# Minibinder substitutions against a DUF1918 domain-containing protein

The target is a DUF1918 domain-containing protein from Actinomycetes.

Target sequence: MKAQPGDWLVVHSHIEGRHDRRAEILATGPDGEPPFTVRWTDDEHEGLFFPGPDSQILTPAEQAAHARAEAELIDRVQATIGRTTTDR

Starting binder sequence: MRRRYVREILRRMQENGYAFYRWIRRNVPGGAPPSSFEVRSERDLERAMDRQPDWFDRVIAAMERRFGRLQ

Predicted structure:
């Protein structure tokens, strides 16, 4: 597994009802190898991260696209819930 | 589970985590941990060890073979 500074880390949860955890990759080892220095979005703390098969690397573009798609889904759900039209 | 190795493993990860990770990849079958973990404190490392004790036991066994047993 390899990454570059500026990439994003997603750690998938096996626990139902728990969301994936996301971090920005701030630094890597030589040749982009682990361990990664990451900053977690949920608590803004930095840490040294040792990846396993439950983690995934995203480019900045992939992360941005994912965030945009999530925001659009939330907007659609809210618009649908807030609309009621009755016509006989 | 070997509590006295928690501090030694933490020290090696913090001093030169890249070198330690490469050493693990070379000397521990399978290489990568079966579950990702972060190292911020002894408590975080203890939790990671409890989640995947067989992998960490293999890491400790390799450390003992290479560097000798801790007191």
């Amino acid at each position: 597994m390899k990454a570059q500074p500026g990439d994003w880390l997603v750690v998938h949860s096996h626990i139902e009802g728990r969301h994936d955890r996301r971090a920005e990759i701030l630094a890597t080892g030589p040749d982009g190898e682990p361990p990664f220095t990451v900053r977690w979005t949920d608590d803004e703390h930095e840490g040294l991260f040792f990846p396993g098969p439950d983690s995934q690397i995203l480019t900045p573009a992939e992360q941005a696209a994912h965030a945009r798609a999530e925001a659009e889904l939330i907007d659609r759900v809210q618009a649908t819930i807030g609309r009621t039209t009755t016509d006989r | 589970m070997r509590r006295r190795y928690v501090r030694e493993i933490l020290r090696r990860m913090q001093e030169n985590g890249y070198a330690f990770y490469r050493w693990i990849r070379r000397n521990v079958p399978g290489g990568a941990p079966p579950s990702s973990f972060e190292v911020r404190s002894e408590r975080d490392l203890e939790r990671a060890m409890d989640r995947q004790p067989d992998w960490f036991d293999r890491v400790i066994a390799a450390m003992e073979r290479r560097f000798g047993r801790l007191q």

Nothing here has been measured in the lab: the structures and all effects on binding are computed predictions.

## Mutant 1

In the starting binder, p.Met13Tyr + p.Phe37Tyr + p.Arg51Leu is predicted to destabilize the complex. Binder Met13 and Phe37 originally rest against target Phe50, while binder Arg51 has no lasting contact. The mutant cannot be placed reliably, so its contacts are unknown. Two bulky, hydroxyl-bearing rings may fit poorly around that nonpolar side chain. The starting design remains the current lead.

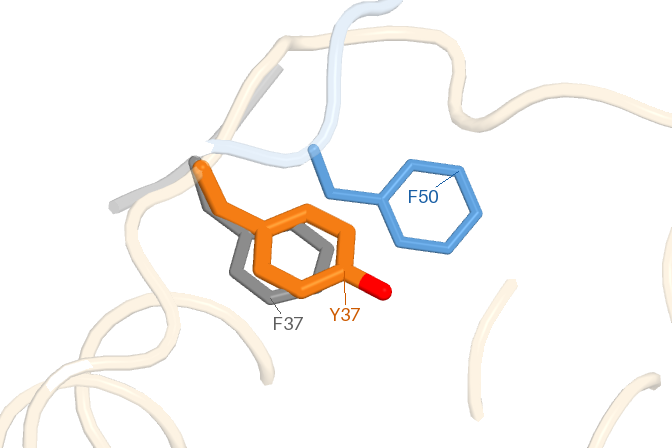
Binder p.Phe37Tyr beside target Phe50, with the old side chain in gray, the new one in orange and the target in blue. Dashes in these pictures mark polar contacts in a single prediction; the text counts only contacts that most of the models share.

## Mutant 2

The pair p.Glu38Asn + p.Val39Ile, in the binder's strand, is predicted to stabilize the complex and becomes the current lead. Asn38 keeps the hydrogen bond to target Trp40 but gives up one to the backbone of target Gly47. Ile39 preserves backbone pairing with target Leu48 and packing against target Phe50, and binder Arg40 now meets target Glu46. Isoleucine's extra carbon may fill the space better while still suiting a strand, though neither substitution is tested alone.

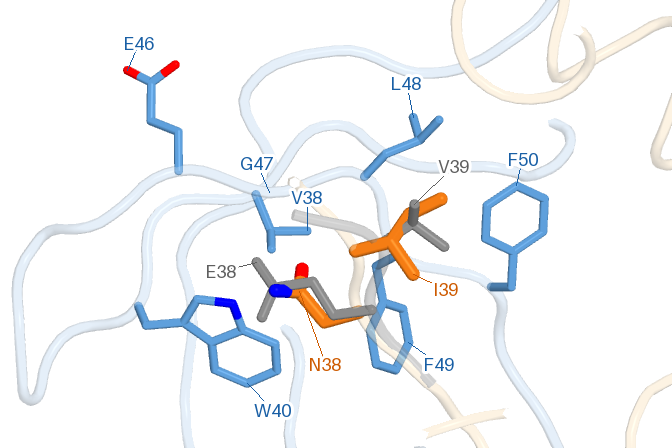
Binder p.Glu38Asn + p.Val39Ile with target Trp40, Gly47, Leu48 and Phe50.

## Mutant 3

Combining p.Tyr18Leu + p.Tyr21Ile + p.Asn38Trp is predicted to destabilize the complex severely. In the current lead, two tyrosines on the binder's second helix cover the target: Tyr18 lies against Gly29, Pro30 and Glu33, and Tyr21 against Pro34 and Phe50. No trustworthy arrangement emerges for the mutant. Lost ring packing could contribute, as could a bulky indole where binder Asn38 bonded to target Trp40.

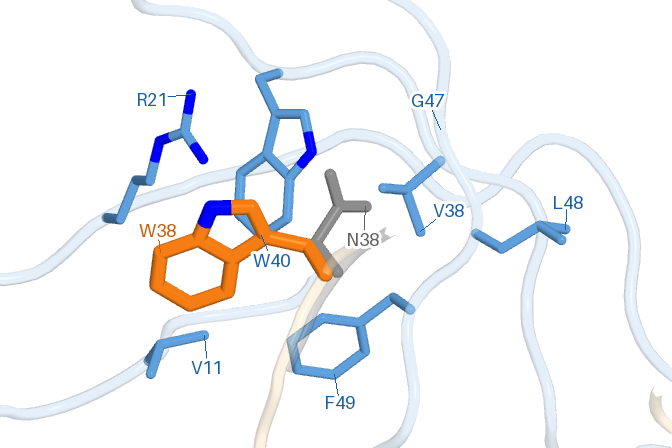
Binder p.Asn38Trp among target Val38, Trp40, Gly47 and Phe49.

## Mutant 4

A large destabilization is predicted for p.Ser36Phe + p.Ile39His. Binder Ser36 normally tucks against target Phe49 and Pro51 and hydrogen-bonds to target Gly52, Asp54 and Ser55. Phenylalanine lacks the hydroxyl and needs far more room, while histidine would bring a polar ring up to target Phe50. Both explanations are inferences, since the mutant's position on the target is uncertain.

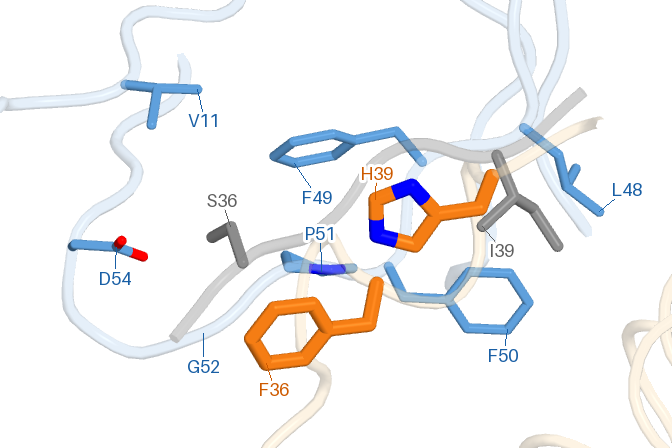
Binder p.Ser36Phe + p.Ile39His, overlaid on the earlier design's pose, with target Leu48, Phe50, Gly52 and Asp54.

## Mutant 5

Together, p.Gln14Thr + p.Ser35Gly are predicted to destabilize the complex. Both sit at the rim. Binder Thr14 grazes target Leu48, where glutamine had no steady contact, and Gly35, like serine, only brushes the target loop around Gly52 and Asp54. Binder Arg40 even gains a salt bridge to target Asp43, so the contacts do not explain the result.

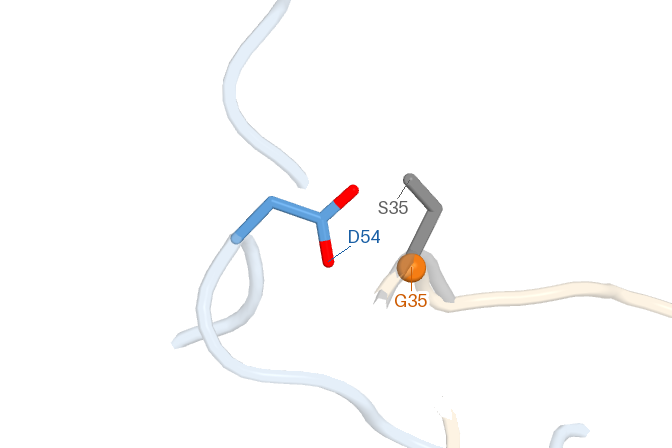
Binder p.Ser35Gly near target Asp54.

## Mutant 6

The substitutions p.Gly17Met + p.Tyr21Leu are predicted to destabilize the complex strongly. In the binder's second helix, Gly17 lies just within reach of target Pro35 and Phe50, and Tyr21 leans on target Pro34 and Phe50. The mutant has no dependable modelled placement. There may be no room for a long side chain at 17, or leucine may be the wrong shape to replace the ring.

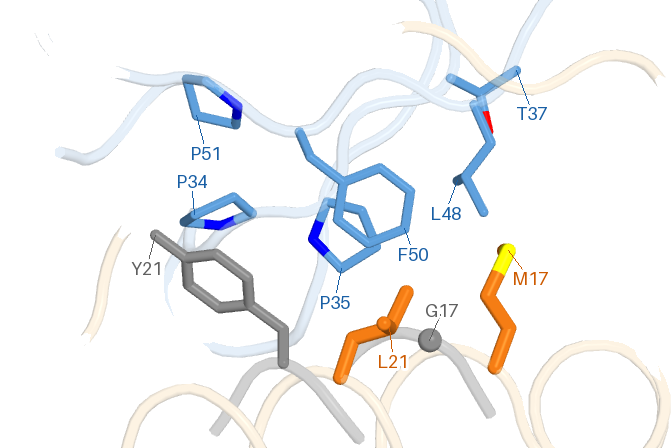
Binder p.Gly17Met + p.Tyr21Leu facing target Pro34, Pro35 and Phe50.

## Mutant 7

With p.Ser35Gly + p.Arg40Glu, the complex is predicted to be stabilized, and both substitutions enter the current lead. Binder Glu40, just past the strand, keeps arginine's contact with target Glu46 and adds a hydrogen bond to target His45. That bond may outweigh repulsion from nearby target Asp43 and the lost contact between binder Asn38 and target Gly47. Binder Gly35 stays marginal and also appeared in mutant 5, which points toward the glutamate without proving its role.

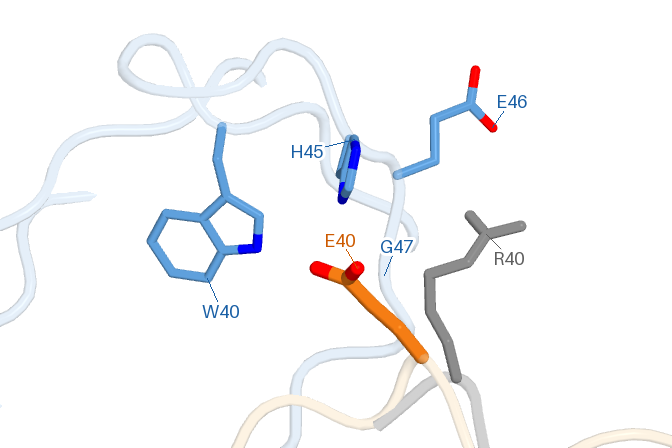
Binder p.Arg40Glu with target His45, Glu46 and Gly47.

## Mutant 8

Introducing p.Tyr18Glu + p.Pro34Arg is predicted to destabilize the complex. Where binder Tyr18 covered target Gly29, Pro30 and Glu33, glutamate packs only against Pro30 and puts its negative charge near Glu33. Reduced packing and repulsion are plausible causes. Binder position 34 only skims target Pro53, as either proline or arginine.

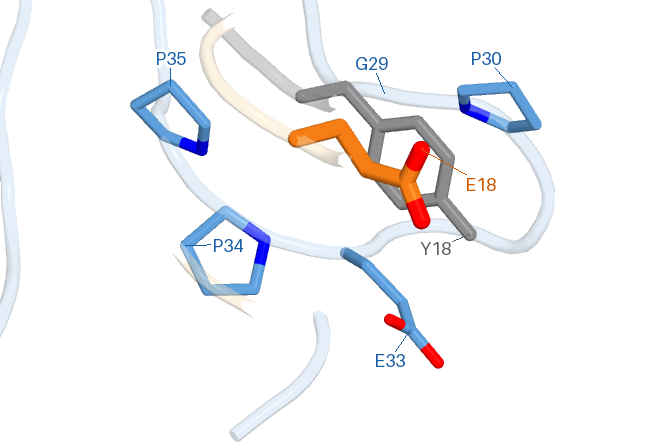
Binder p.Tyr18Glu beside target Gly29, Pro30 and Glu33.

## Mutant 9

The triple mutant p.Tyr21Trp + p.Gly35Ser + p.Asn38Ser is predicted to destabilize the complex greatly. Binder Trp21 keeps tyrosine's partners and adds target Pro51, and Ser35 remains peripheral. Binder Ser38 still touches target Trp40 but no longer hydrogen-bonds to it, and binder Glu40 loses its bond to target His45. The added packing apparently cannot make up for these polar losses.

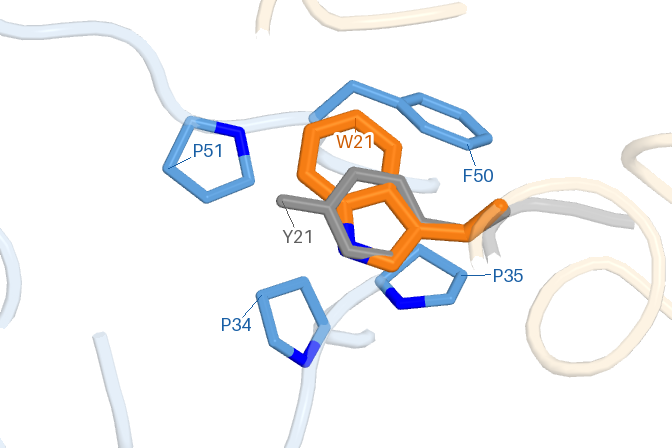
Binder p.Tyr21Trp against target Pro34, Pro35, Phe50 and Pro51.

## Mutant 10

For p.Tyr18Met + p.Ser36Asn, the prediction is a sharply destabilized complex. Binder Met18 retains only target Gly29 from the loop that tyrosine covered. Binder Asn36 still sits against target Phe49 and Pro51 and bonds to Asp54, but the bonds to target Gly52 and Ser55 disappear, as does its own backbone bond to Asp54. Polarity alone seems insufficient here, and serine's small size probably matters too.

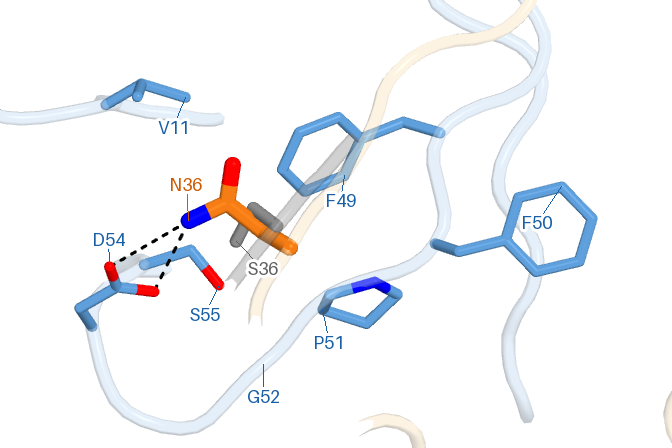
Binder p.Ser36Asn among target Phe49, Pro51, Gly52, Asp54 and Ser55.

## Mutant 11

The combination p.Gln14Thr + p.Tyr21Met + p.Gly35Leu is predicted to stabilize the complex and is carried forward as the current lead. Binder Met21 keeps target Phe50 but releases target Pro34 and Pro35, and binder Tyr18 loses target Gly29. Thr14 lightly touches target Leu48, as Leu35 does target His14, Gly52 and Asp54. Flexible methionine may settle more comfortably against the phenyl ring, but the contacts offer no clear reason for the gain.

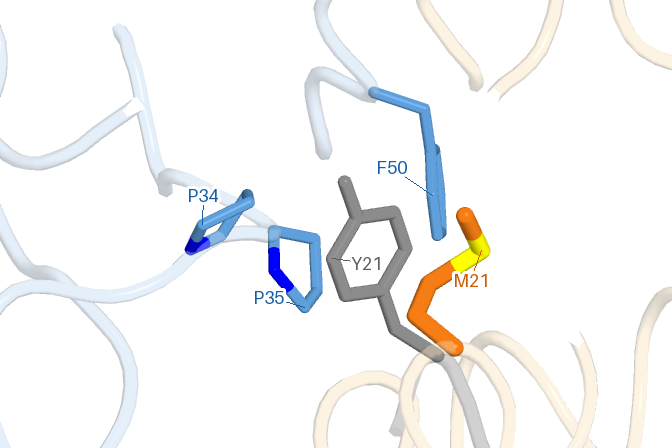
Binder p.Tyr21Met with target Pro34, Pro35 and Phe50.

## Mutant 12

Making p.Thr14Leu + p.Ile39Thr is predicted to destabilize the complex by a wide margin. Binder Leu14 still only grazes target Leu48, and Thr39 keeps both the backbone pairing and the contact with target Phe50. The strand's other contacts suffer: binder Asn38 loses its bond to target Trp40, and adjacent Glu40 its packing against target Glu46. A smaller, polar residue at 39 may seat the strand less securely.

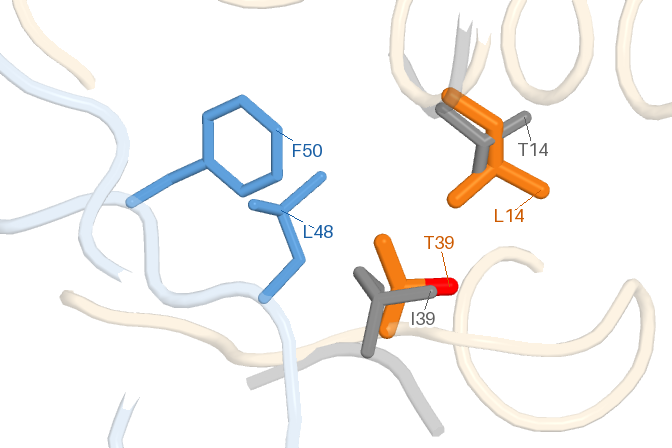
Binder p.Thr14Leu + p.Ile39Thr beside target Leu48 and Phe50.

## Mutant 13

Next, p.Leu35Gly + p.Asn38His is predicted to destabilize the complex heavily. Binder His38 preserves the hydrogen bond and packing with target Trp40 and adds target Gly47. Binder Gly35 makes only faint contacts, and Thr14 settles against target Leu48. These contacts leave the loss unexplained, and show that a bond to Trp40 does not guarantee a favorable prediction.

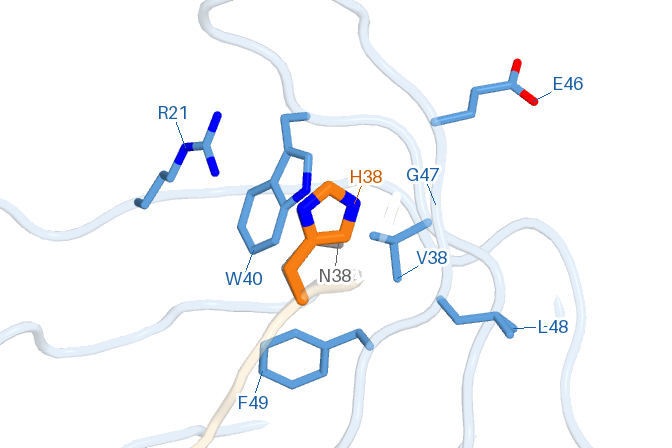
Binder p.Asn38His with target Trp40, Gly47 and Phe49.

## Mutant 14

Major destabilization of the complex is predicted with p.Met13Gln + p.Ile39Met. Binder residue 13 moves from target Phe50 to Leu48, while Met39 keeps its backbone pairing and spreads across target Pro35, Leu48 and Phe50. The binder's second helix gains contacts too, yet its Asn38 lets go of target Trp40 entirely. The longer, unbranched side chain at 39 may shift the strand, and glutamine removes a nonpolar partner from Phe50.

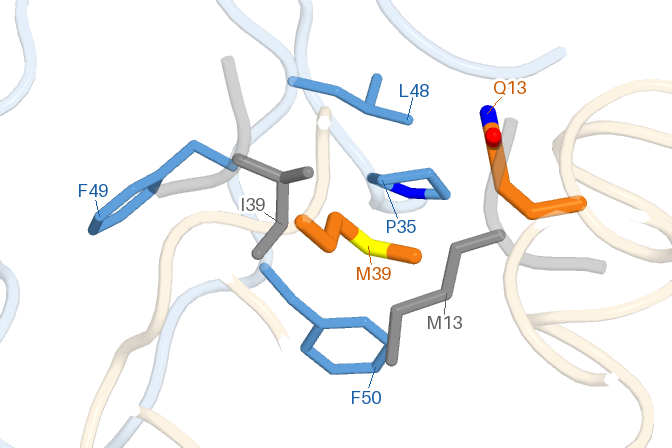
Binder p.Met13Gln + p.Ile39Met near target Pro35, Leu48 and Phe50.

## Mutant 15

The double substitution p.Met21Trp + p.Gln52Trp is predicted to destabilize the complex strongly. Binder Trp21 adds target Pro34 to its Phe50 contact, binder Leu35 gains packing against target Asp54, and binder position 52 stays out of steady contact. No lost interaction accounts for the outcome. Tryptophan at 21 also featured in mutant 9, so its bulk is a suspect, although it is never tested alone.

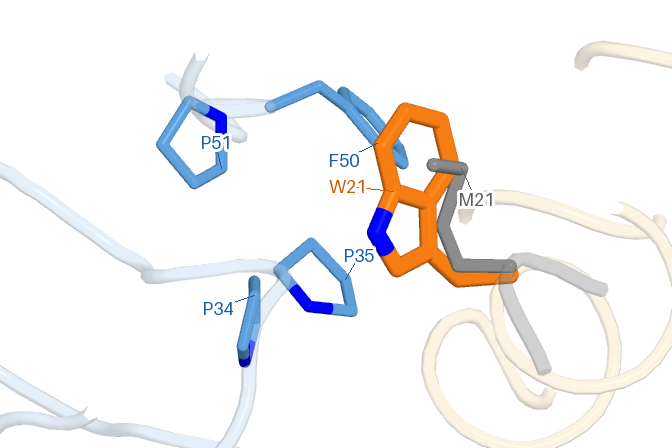
Binder p.Met21Trp facing target Pro34, Pro35 and Phe50.

## Mutant 16

The pair p.Leu35Met + p.Glu40Lys is predicted to destabilize the complex. Binder Met35 remains at the fringe. Lys40 keeps only target Glu46, losing the hydrogen bond to target His45, while binder Asn38 regains target Gly47. Reversing the charge removes the repulsion with target Asp43 but yields no salt bridge, suggesting that the His45 bond matters more.

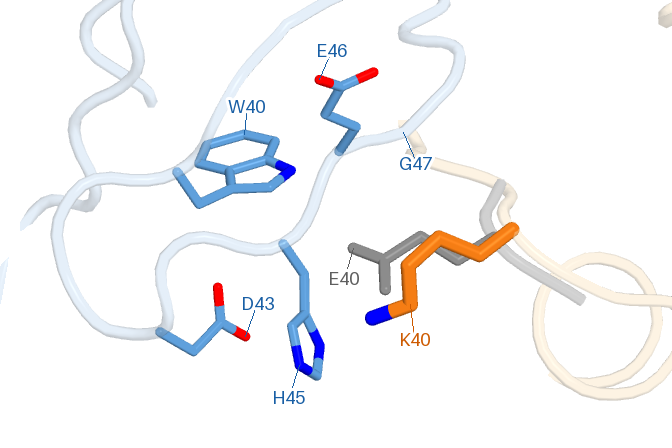
Binder p.Glu40Lys with target Asp43, His45 and Glu46.

## The final design

Mutant 11 is the best design overall and is predicted to form a far more stable complex than the starting binder. Its net changes are p.Gln14Thr + p.Tyr21Met + p.Ser35Leu + p.Glu38Asn + p.Val39Ile + p.Arg40Glu.

Final binder sequence: MRRRYVREILRRMTENGYAFMRWIRRNVPGGAPPLSFNIESERDLERAMDRQPDWFDRVIAAMERRFGRLQ

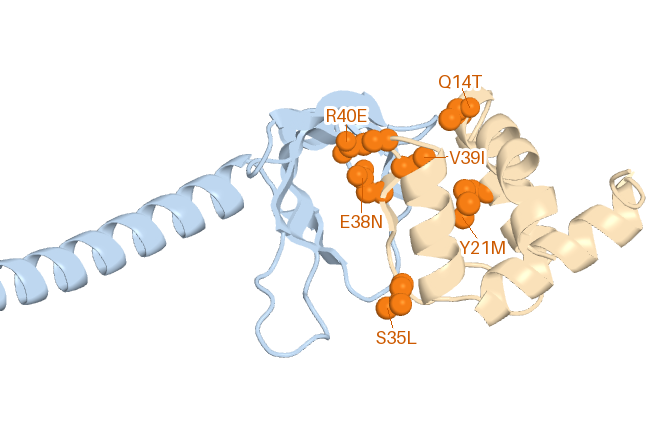
The whole final complex, with the target in pale blue, the binder in pale orange and side chains that differ from the start as orange spheres.

## What this target wants from a binder

The predictions favor a short binder strand whose Phe37 and Ile39 pair, backbone to backbone, with target Phe50 and Leu48. Nonpolar side chains at binder positions 13, 21, 37 and 39 surround Phe50, with methionine preferred at the first two and a branched hydrophobic residue at 39.

Specific polar groups flank this core. Binder position 36 favors a small hydroxyl, with serine bonding to target Gly52, Asp54 and Ser55. Binder Asn38 offers an amide to target Trp40, and binder Glu40 a carboxylate to target His45. On the binder's second helix, aromatic Tyr18 covers target Pro30 and Glu33, while Arg22 and Arg25, never varied, form salt bridges with that glutamate.

Because every mutant combines substitutions, these preferences are inferences. The predictions argue against enlarging binder Gly17 or Ser36, replacing Tyr18, placing tryptophan at 21 or 38, and putting polar residues at 13 or 39. Serine or histidine at 38 and lysine at 40 also accompany predicted losses. Extra contacts alone are a poor guide, especially when they come at the cost of hydrogen bonds in and around the strand.